The binder covers a largely helical surface of an SCP2 domain-containing protein from Deinococcus, where nonpolar side chains lie among a few polar and basic ones. It is a three-helix minibinder of 64 residues. Nothing here is measured experimentally; the structures and binding effects are all computational predictions.

Target sequence: MEARKTATQFRGLLQRMLQLQTENSDGNNSQRSLLRAQAVVAFVHHEPELTLVLSGRGSSVEVNWELPPTPPDLIFELPTAEIAHRFWLGELNVMAAITSGQIRMRGNLLKAIALLPSAAGSQAAYRQAVLEESEPGEGAPLV

Starting binder, the initial working design: SDEAFEKEMLREQFQVKDENQFELVDRLEKLIEEIEEEEDEEERQELMNQLTEVYNELQELQQQ

The two are predicted to dock like this:
């Protein structure tokens, strides 16, 4: 039934998630956590190929779509479209997925676990972005 | 150190409110240290299983 997303389509979805996260009233727990830790976290997707990098090393969270020359503090590898979708929806048990090898995490384990609980705002934003794809116009208040 | 700061963040993120949650967070922290020190792959995998169980229990308590 559903067509696989292209990298352009998936990037658009994640960009919308990030916009919604900024607008959320509880807002920015994950952004605040990244800034406090001055952490750089990468999410490497393979279906489609797309890399999202969030950097807390500046005065605000910087978004990039390719790995930096200096390795990120944490790298999550999400090998399939299904796993990536469940991850961003908050339907994947991330610790269990790392332990079982469904996803790969590289970097400091303590840092990863300290940052994971703050992801709730991102997951709510992702769910909203997905709903907007099903309901034309709601997520774009200006034409 | 970075480790002390990250442990502080961990405790803040779980919103620890009672003795049971404190004990679980302390166990989580100890398991992380043991995993980092363990050289045997089979033992490290078992520790990772335990870490996942403790983490999931903490998350369930946060949702109650």
């Amino acid at each position: 039934m559903e067509a696989r997303k292209t990298a352009t389509q998936f990037r658009g979805l994640l960009q919308r998630m990030l916009q919604l996260q900024t607008e959320n009233s509880d807002g920015n727990n994950s952004q605040r956590s990244l800034l406090r830790a001055q952490a750089v976290v990468a999410f490497v997707h393979h279906e489609p190929e797309l890399t999202l990098v969030l950097s807390g090393r500046g005065s605000s969270v910087e978004v990039n779509w390719e790995l930096p020359p200096t390795p990120p503090d944490l790298i999550f590898e999400l090998p399939t479209a299904e796993i990536a979708h469940r991850f961003w929806l908050g339907e994947l048990n991330v610790m269990a997925a790392i332990t079982s090898g469904q996803i790969r995490m590289r970097g400091n384990l303590l840092k990863a676990i300290a940052l994971l609980p703050s992801a709730a705002g991102s997951q709510a934003a992702y769910r909203q972005a997905v709903l907007e794809e099903s309901e034309p116009g709601e997520g774009a208040p200006l034409v | 150190s970075d480790e002390a700061f990250e442990k502080e963040m961990l405790r803040e993120q779980f919103q620890v409110k009672d003795e049971n949650q404190f004990e679980l967070v302390d166990r989580l922290e100890k398991l992380i240290e043991e995993i980092e020190e363990e050289e045997d792959e089979e033992e490290r995998q078992e520790l990772m299983n335990q870490l996942t169980e403790v983490y999931n229990e903490l998350q369930e308590l946060q949702q109650q």

Binder helix 1 lies along the target's Ser33, Arg36, Ala37 and the stretch from Leu110 to Ser118. Helix 2 meets target Leu109, Leu110 and Ile113, and helix 3 runs past target Asn93, Met95 and Thr99. All substitutions are in the binder.

## Variant 1

Predicted binding after E6Q + Q13I is worse than that of the working design. In helix 1, neutral Gln6 loses the salt bridge to target Lys111. Ile13 reaches target Ala114 but cannot make glutamine's hydrogen bond to target Ser33. Either loss could contribute.

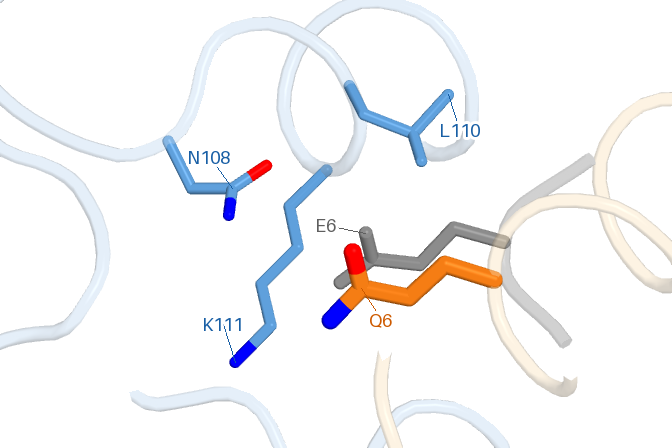
E6Q near target Leu110 and Lys111, with the old side chain gray, the new one orange and target residues blue. The close-ups each come from a single predicted structure, whose polar contacts are dashed; the text goes by what most predictions agree on, which may be fewer bonds.

## Variant 2

The I32V + Q62K variant's predicted engagement with the target likely intensifies. In helix 2, the smaller Val32 keeps target Leu109 and Leu110 but gives up Ile113, which binder Leu28 now touches, suggesting a better shared fit. Lys62 grazes target Pro117, whereas glutamine has no lasting contact. Both substitutions carry forward.

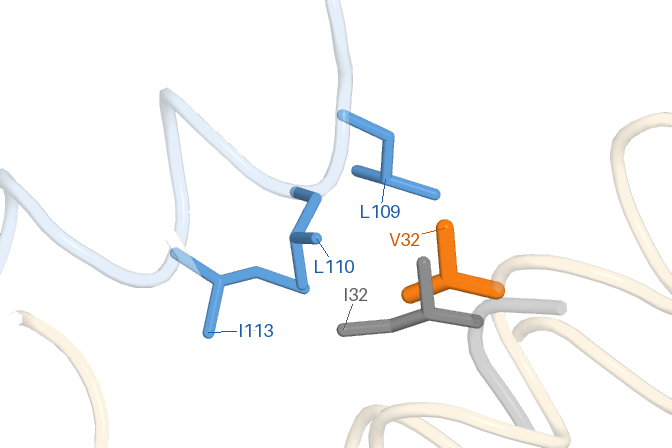
I32V beside target Leu109, Leu110 and Ile113.

## Variant 3

With K7R + L10F in place, the binder is predicted to underperform the working design by a wide margin. Arg7 loses lysine's contact with target Leu110. Phe10 adds that residue to leucine's partners, Ile113 and Ala114, but its ring may be too bulky here. Binder Glu6 also loses its salt bridge.

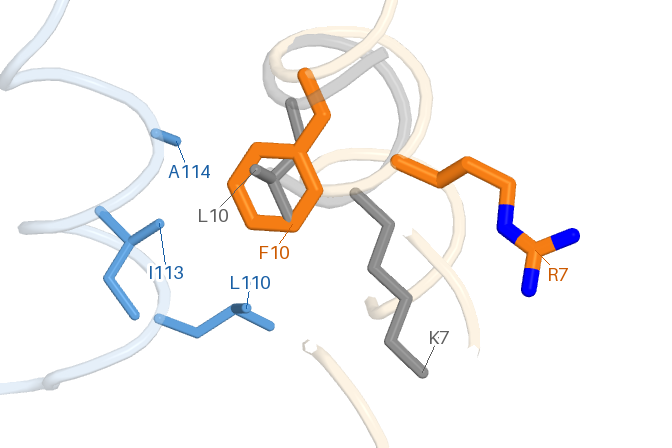
L10F and K7R near target Leu110, Ile113 and Ala114.

## Variant 4

If the binder undergoes M9F + E29Y, its complex is predicted to form more readily. Phe9 keeps methionine's contact with target Ala37 and trades Ser33 for Arg36 and Ala114. Tyr29 rests against target Leu110, which glutamate only brushes. Both rings plausibly cover nonpolar surface better. Binder Gln13 gains a hydrogen bond to the target's Ala114 backbone, while binder Glu6 loses its salt bridge, which therefore seems dispensable. This becomes the working design.

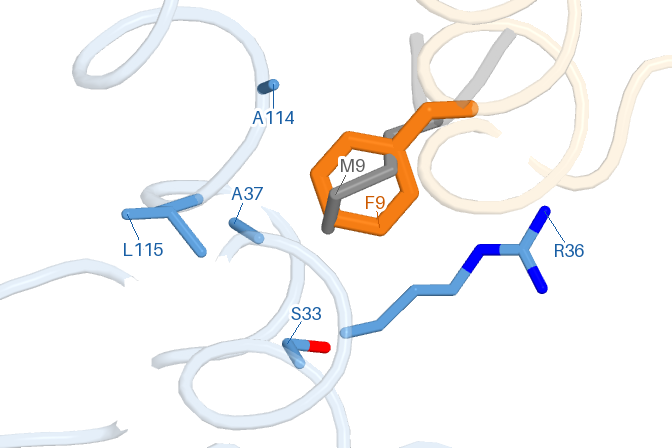
M9F among target Ser33, Arg36, Ala37 and Ala114.

## Variant 5

Binding after Q15G + V32I is computed to be worse than the working design's. Ile32 regains target Ile113, but binder Leu10 and Tyr55 lose it, again suggesting that valine suits its neighbors better. Gly15 drops a faint contact with target Asn28 and may also loosen the binder's loop.

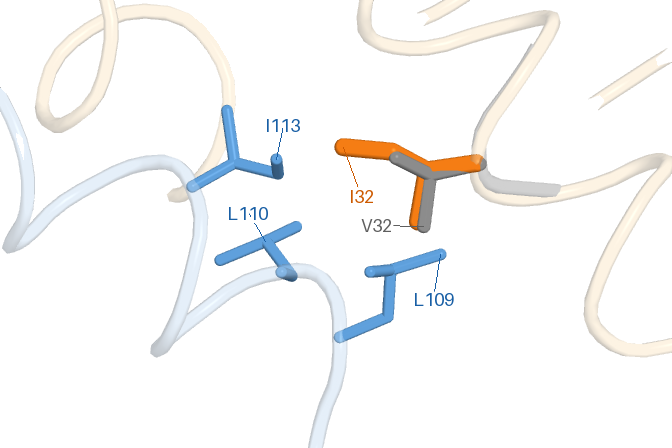
V32I beside target Leu109, Leu110 and Ile113.

## Variant 6

The E12D + N56Q variant's modelled engagement likely fades. Asp12 keeps the salt bridge to target Arg36, and Gln56 keeps the hydrogen bond to target Asn93 while lying closer against it. The contacts do not explain the decline.

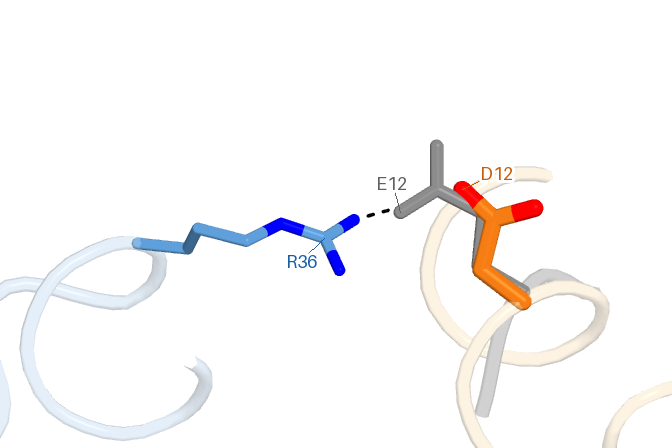
E12D next to target Arg36.

## Variant 7

With Y29R + L51K in place, the binder is predicted to fall far short of the working design. No reliable bound arrangement emerges. Tyr29 normally covers target Leu110, and Leu51 in helix 3 meets target Met95, Leu109 and Ile113. Positive charges probably suit these nonpolar surroundings poorly.

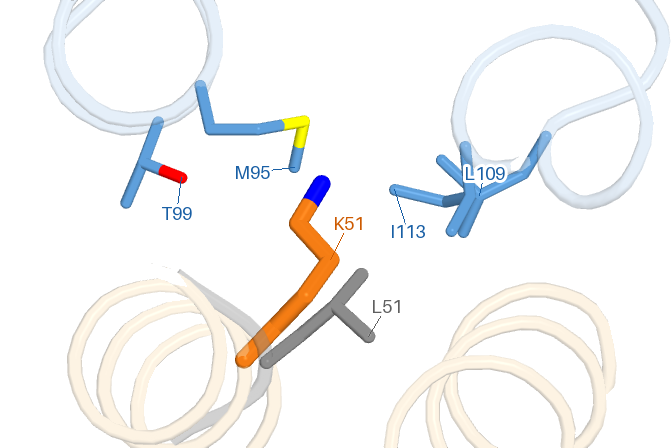
L51K, overlaid on the earlier design's pose, near target Met95, Leu109 and Ile113.

## Variant 8

After F9Y + E12D, the complex is expected to form less readily. Tyr9 hydrogen-bonds to the target's Ser33 backbone but loses Ala37, while Asp12 still pairs with target Arg36. E12D also appears in variant 6, so the shorter acid may be a cost in both, although it is never tested alone.

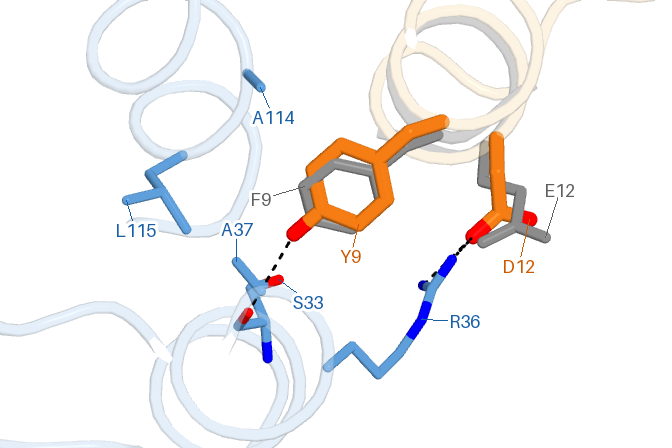
F9Y and E12D near target Ser33, Arg36 and Ala37.

## Variant 9

Predicted binding after E36K + L51I is on par with that of the working design, which is retained. Binder position 36 has no lasting target contact with either charge. Ile51 only skims leucine's partners, target Met95, Leu109 and Ile113, and binder Val32 and Ile35 lose Leu109. Looser contact seems tolerable with an equally large nonpolar residue.

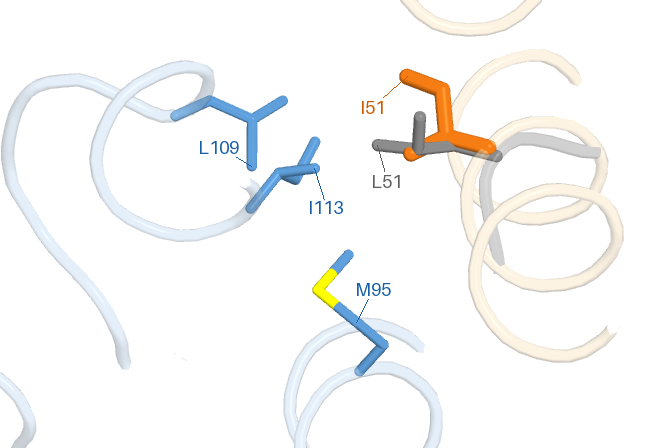
L51I facing target Met95, Leu109 and Ile113.

## Variant 10

The V32T + N49D variant's computed engagement likely weakens. Thr32 retains target Leu109 and Leu110 but brings a hydroxyl to these leucines, a plausible penalty. Asp49, like asparagine, only grazes target Thr99. Binder Thr52 loses its hydrogen bond to the target's Met95 backbone, but that also happens without evident cost in variant 9.

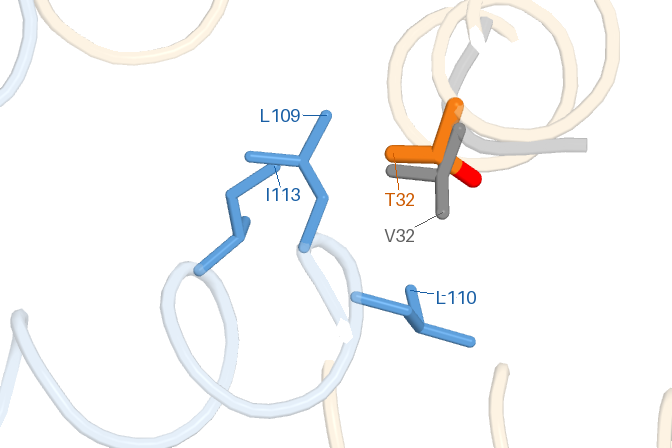
V32T beside target Leu109, Leu110 and Ile113.

## Variant 11

With E6I + F14P in place, the binder is predicted to perform far below the working design. Ile6 adds target Lys111 to its Leu110 contact, but Pro14 loses phenylalanine's hold on target Ile113 and Pro117. Proline may also distort the end of helix 1, consistent with neighboring Gln13 losing its hydrogen bonds.

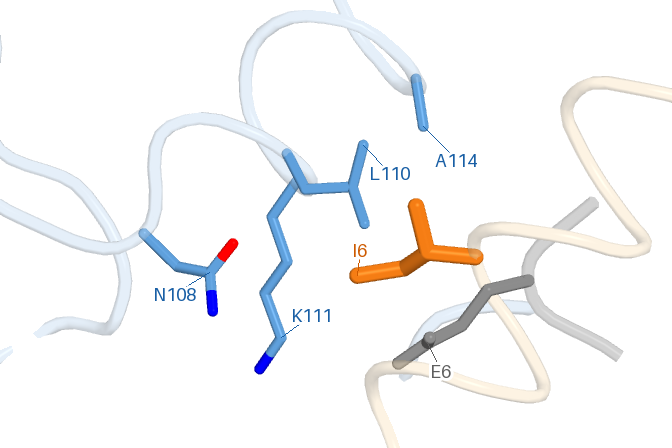
E6I near target Leu110 and Lys111.

## Variant 12

If the binder undergoes Y55F + Q59M, its complex is expected to form more readily. In helix 3, Phe55 keeps tyrosine's partners, target Met95, Ile113, Leu116 and Pro117, and Met59 touches Pro117 as glutamine does. Removing polar groups probably makes this patch easier to bury, even though binder Phe14 and Leu51 lose target Ile113. Both substitutions join the working design.

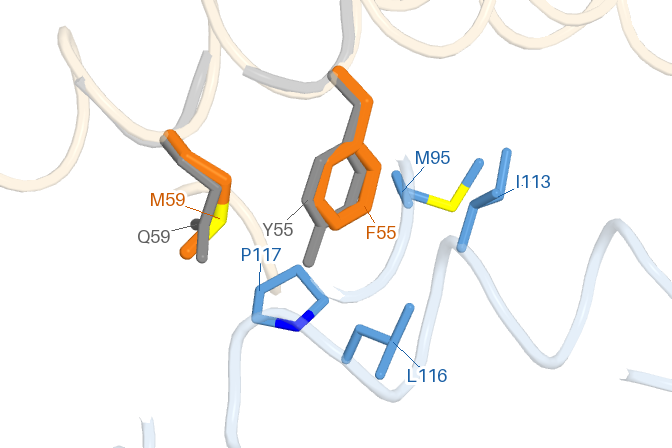
Y55F and Q59M against target Met95, Ile113, Leu116 and Pro117.

## Variant 13

Modelled binding after F22D + R27K is about equal to that of the working design, which stays unchanged. Neither helix 2 position holds a target contact before or after. Binder Met48 loses target Thr99 with no apparent cost.

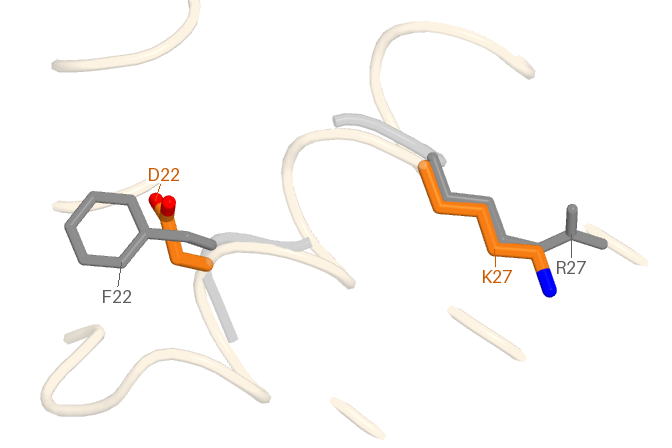
F22D and R27K, with no target residue close enough to draw.

## Variant 14

The K30D + E36N variant's predicted engagement likely remains steady, and it is not adopted. Both helix 2 positions stay clear of the target, which probably explains why their charges matter little.

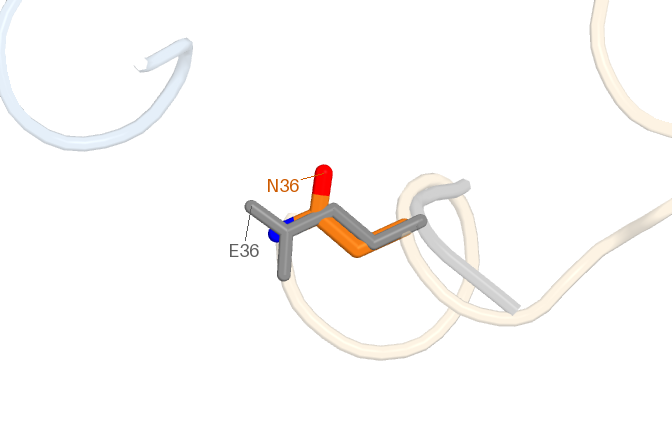
E36N, with no target residue close enough to draw.

## Variant 15

With Q13H + L28Y in place, the binder is predicted to underperform the working design severely. Its placement on the target becomes uncertain. Histidine may be unable to reproduce Gln13's hydrogen bonds to target Ser33 and the Ala114 backbone, and tyrosine may crowd the spot where Leu28 meets target Ile113.

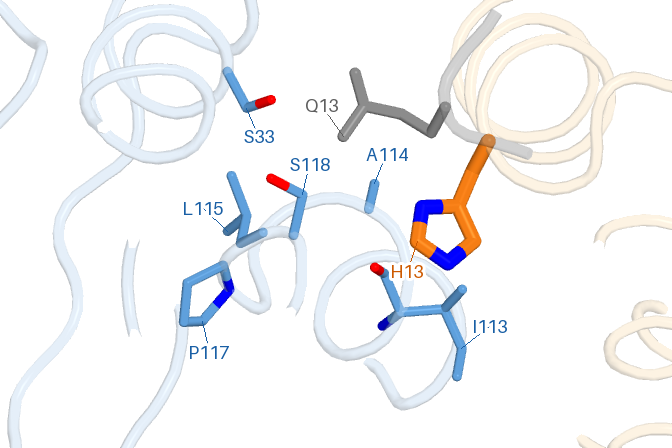
Q13H among target Ser33, Ala114 and Pro117.

## Variant 16

After E12A + M59R, the complex is predicted to form far less readily. Ala12 cannot make a salt bridge and scarcely reaches target Arg36. Arg59 abandons methionine's contact with target Pro117 and only brushes Asn93. The lost charge pair and the lost nonpolar cover may both matter.

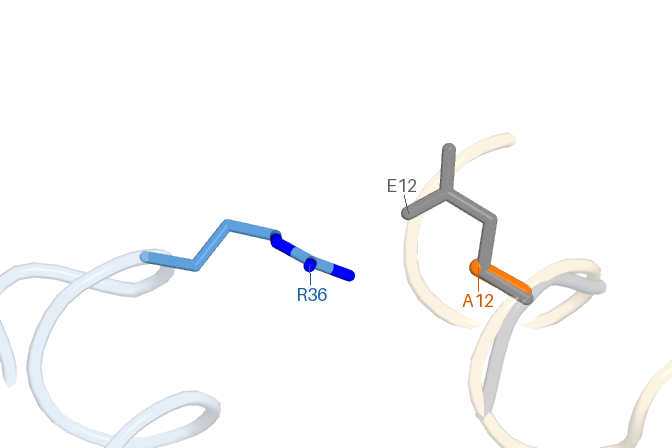
E12A next to target Arg36.

## Variant 17

Computed binding after R27K + Q50E is level with that of the working design, so neither is kept. Old and new side chains alike lack lasting target contacts, in keeping with the outcome.

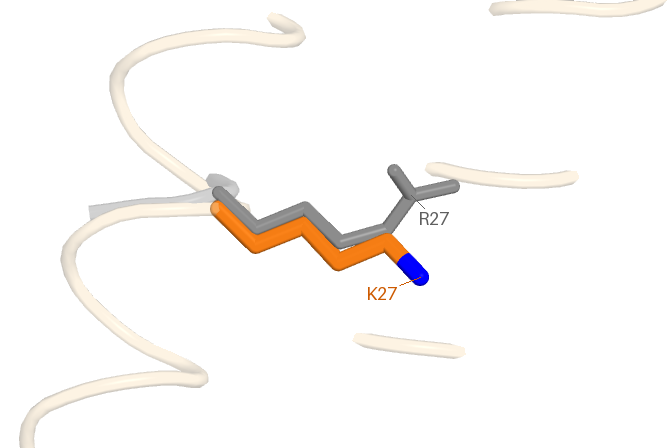
R27K, with no target residue close enough to draw.

## Variant 18

The F14D + L51V variant's predicted engagement likely fades sharply. Asp14 loses the ring's contact with target Pro117, while Val51 keeps target Met95 and Leu109. The binder shifts, with Phe9 leaving target Arg36 and Ala37 and Asp2 pairing with target Lys111. As in variant 11, removing Phe14 is a plausible cause, though the smaller valine may contribute.

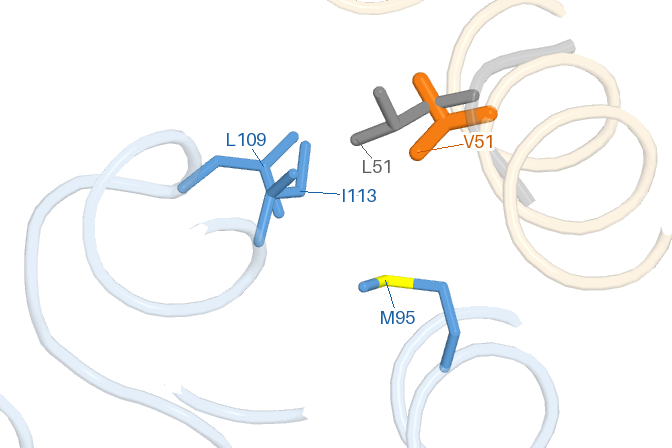
L51V facing target Met95, Leu109 and Ile113.

## What the target wants

The best design is variant 12, which carries M9F + E29Y + I32V + Y55F + Q59M + Q62K. It is predicted to bind far better than the start, with a confidently modelled interface.

Final sequence: SDEAFEKEFLREQFQVKDENQFELVDRLYKLVEEIEEEEDEEERQELMNQLTEVFNELMELKQQ

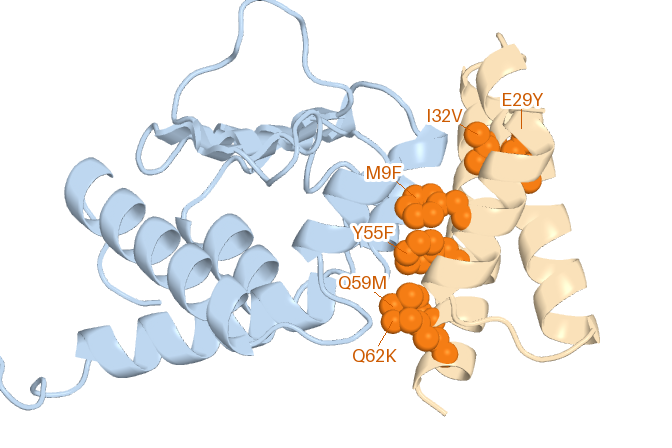
The final complex, with the target pale blue, the binder pale orange and side chains that differ from the start as orange spheres.

Because substitutions come in pairs, individual preferences remain inferences. The predictions favor nonpolar cover of the target's Met95, Leu109, Leu110, Ile113, Ala114 and Pro117. On the binder, that means aromatic rings at 9, 14, 29 and 55, leucine at 10 and 28, a compact valine at 32, leucine or isoleucine at 51, and methionine at 59.

The favored polar anchors are binder Glu12 paired with target Arg36, and binder Gln13 bonded to target Ser33 and the Ala114 backbone. In helix 3, binder Gln45 and Thr52 hydrogen-bond to target Thr99, Asn56 to target Asn93, and Lys62 to the target's Pro117 backbone.

The predictions argue against charges at binder positions 14, 29, 51 and 59, proline at 14, larger rings at 10 and 28, and extra hydroxyls at 9, 32 and 55. Binder positions 22, 27, 30, 36 and 50 lie off the interface and tolerate the changes tried.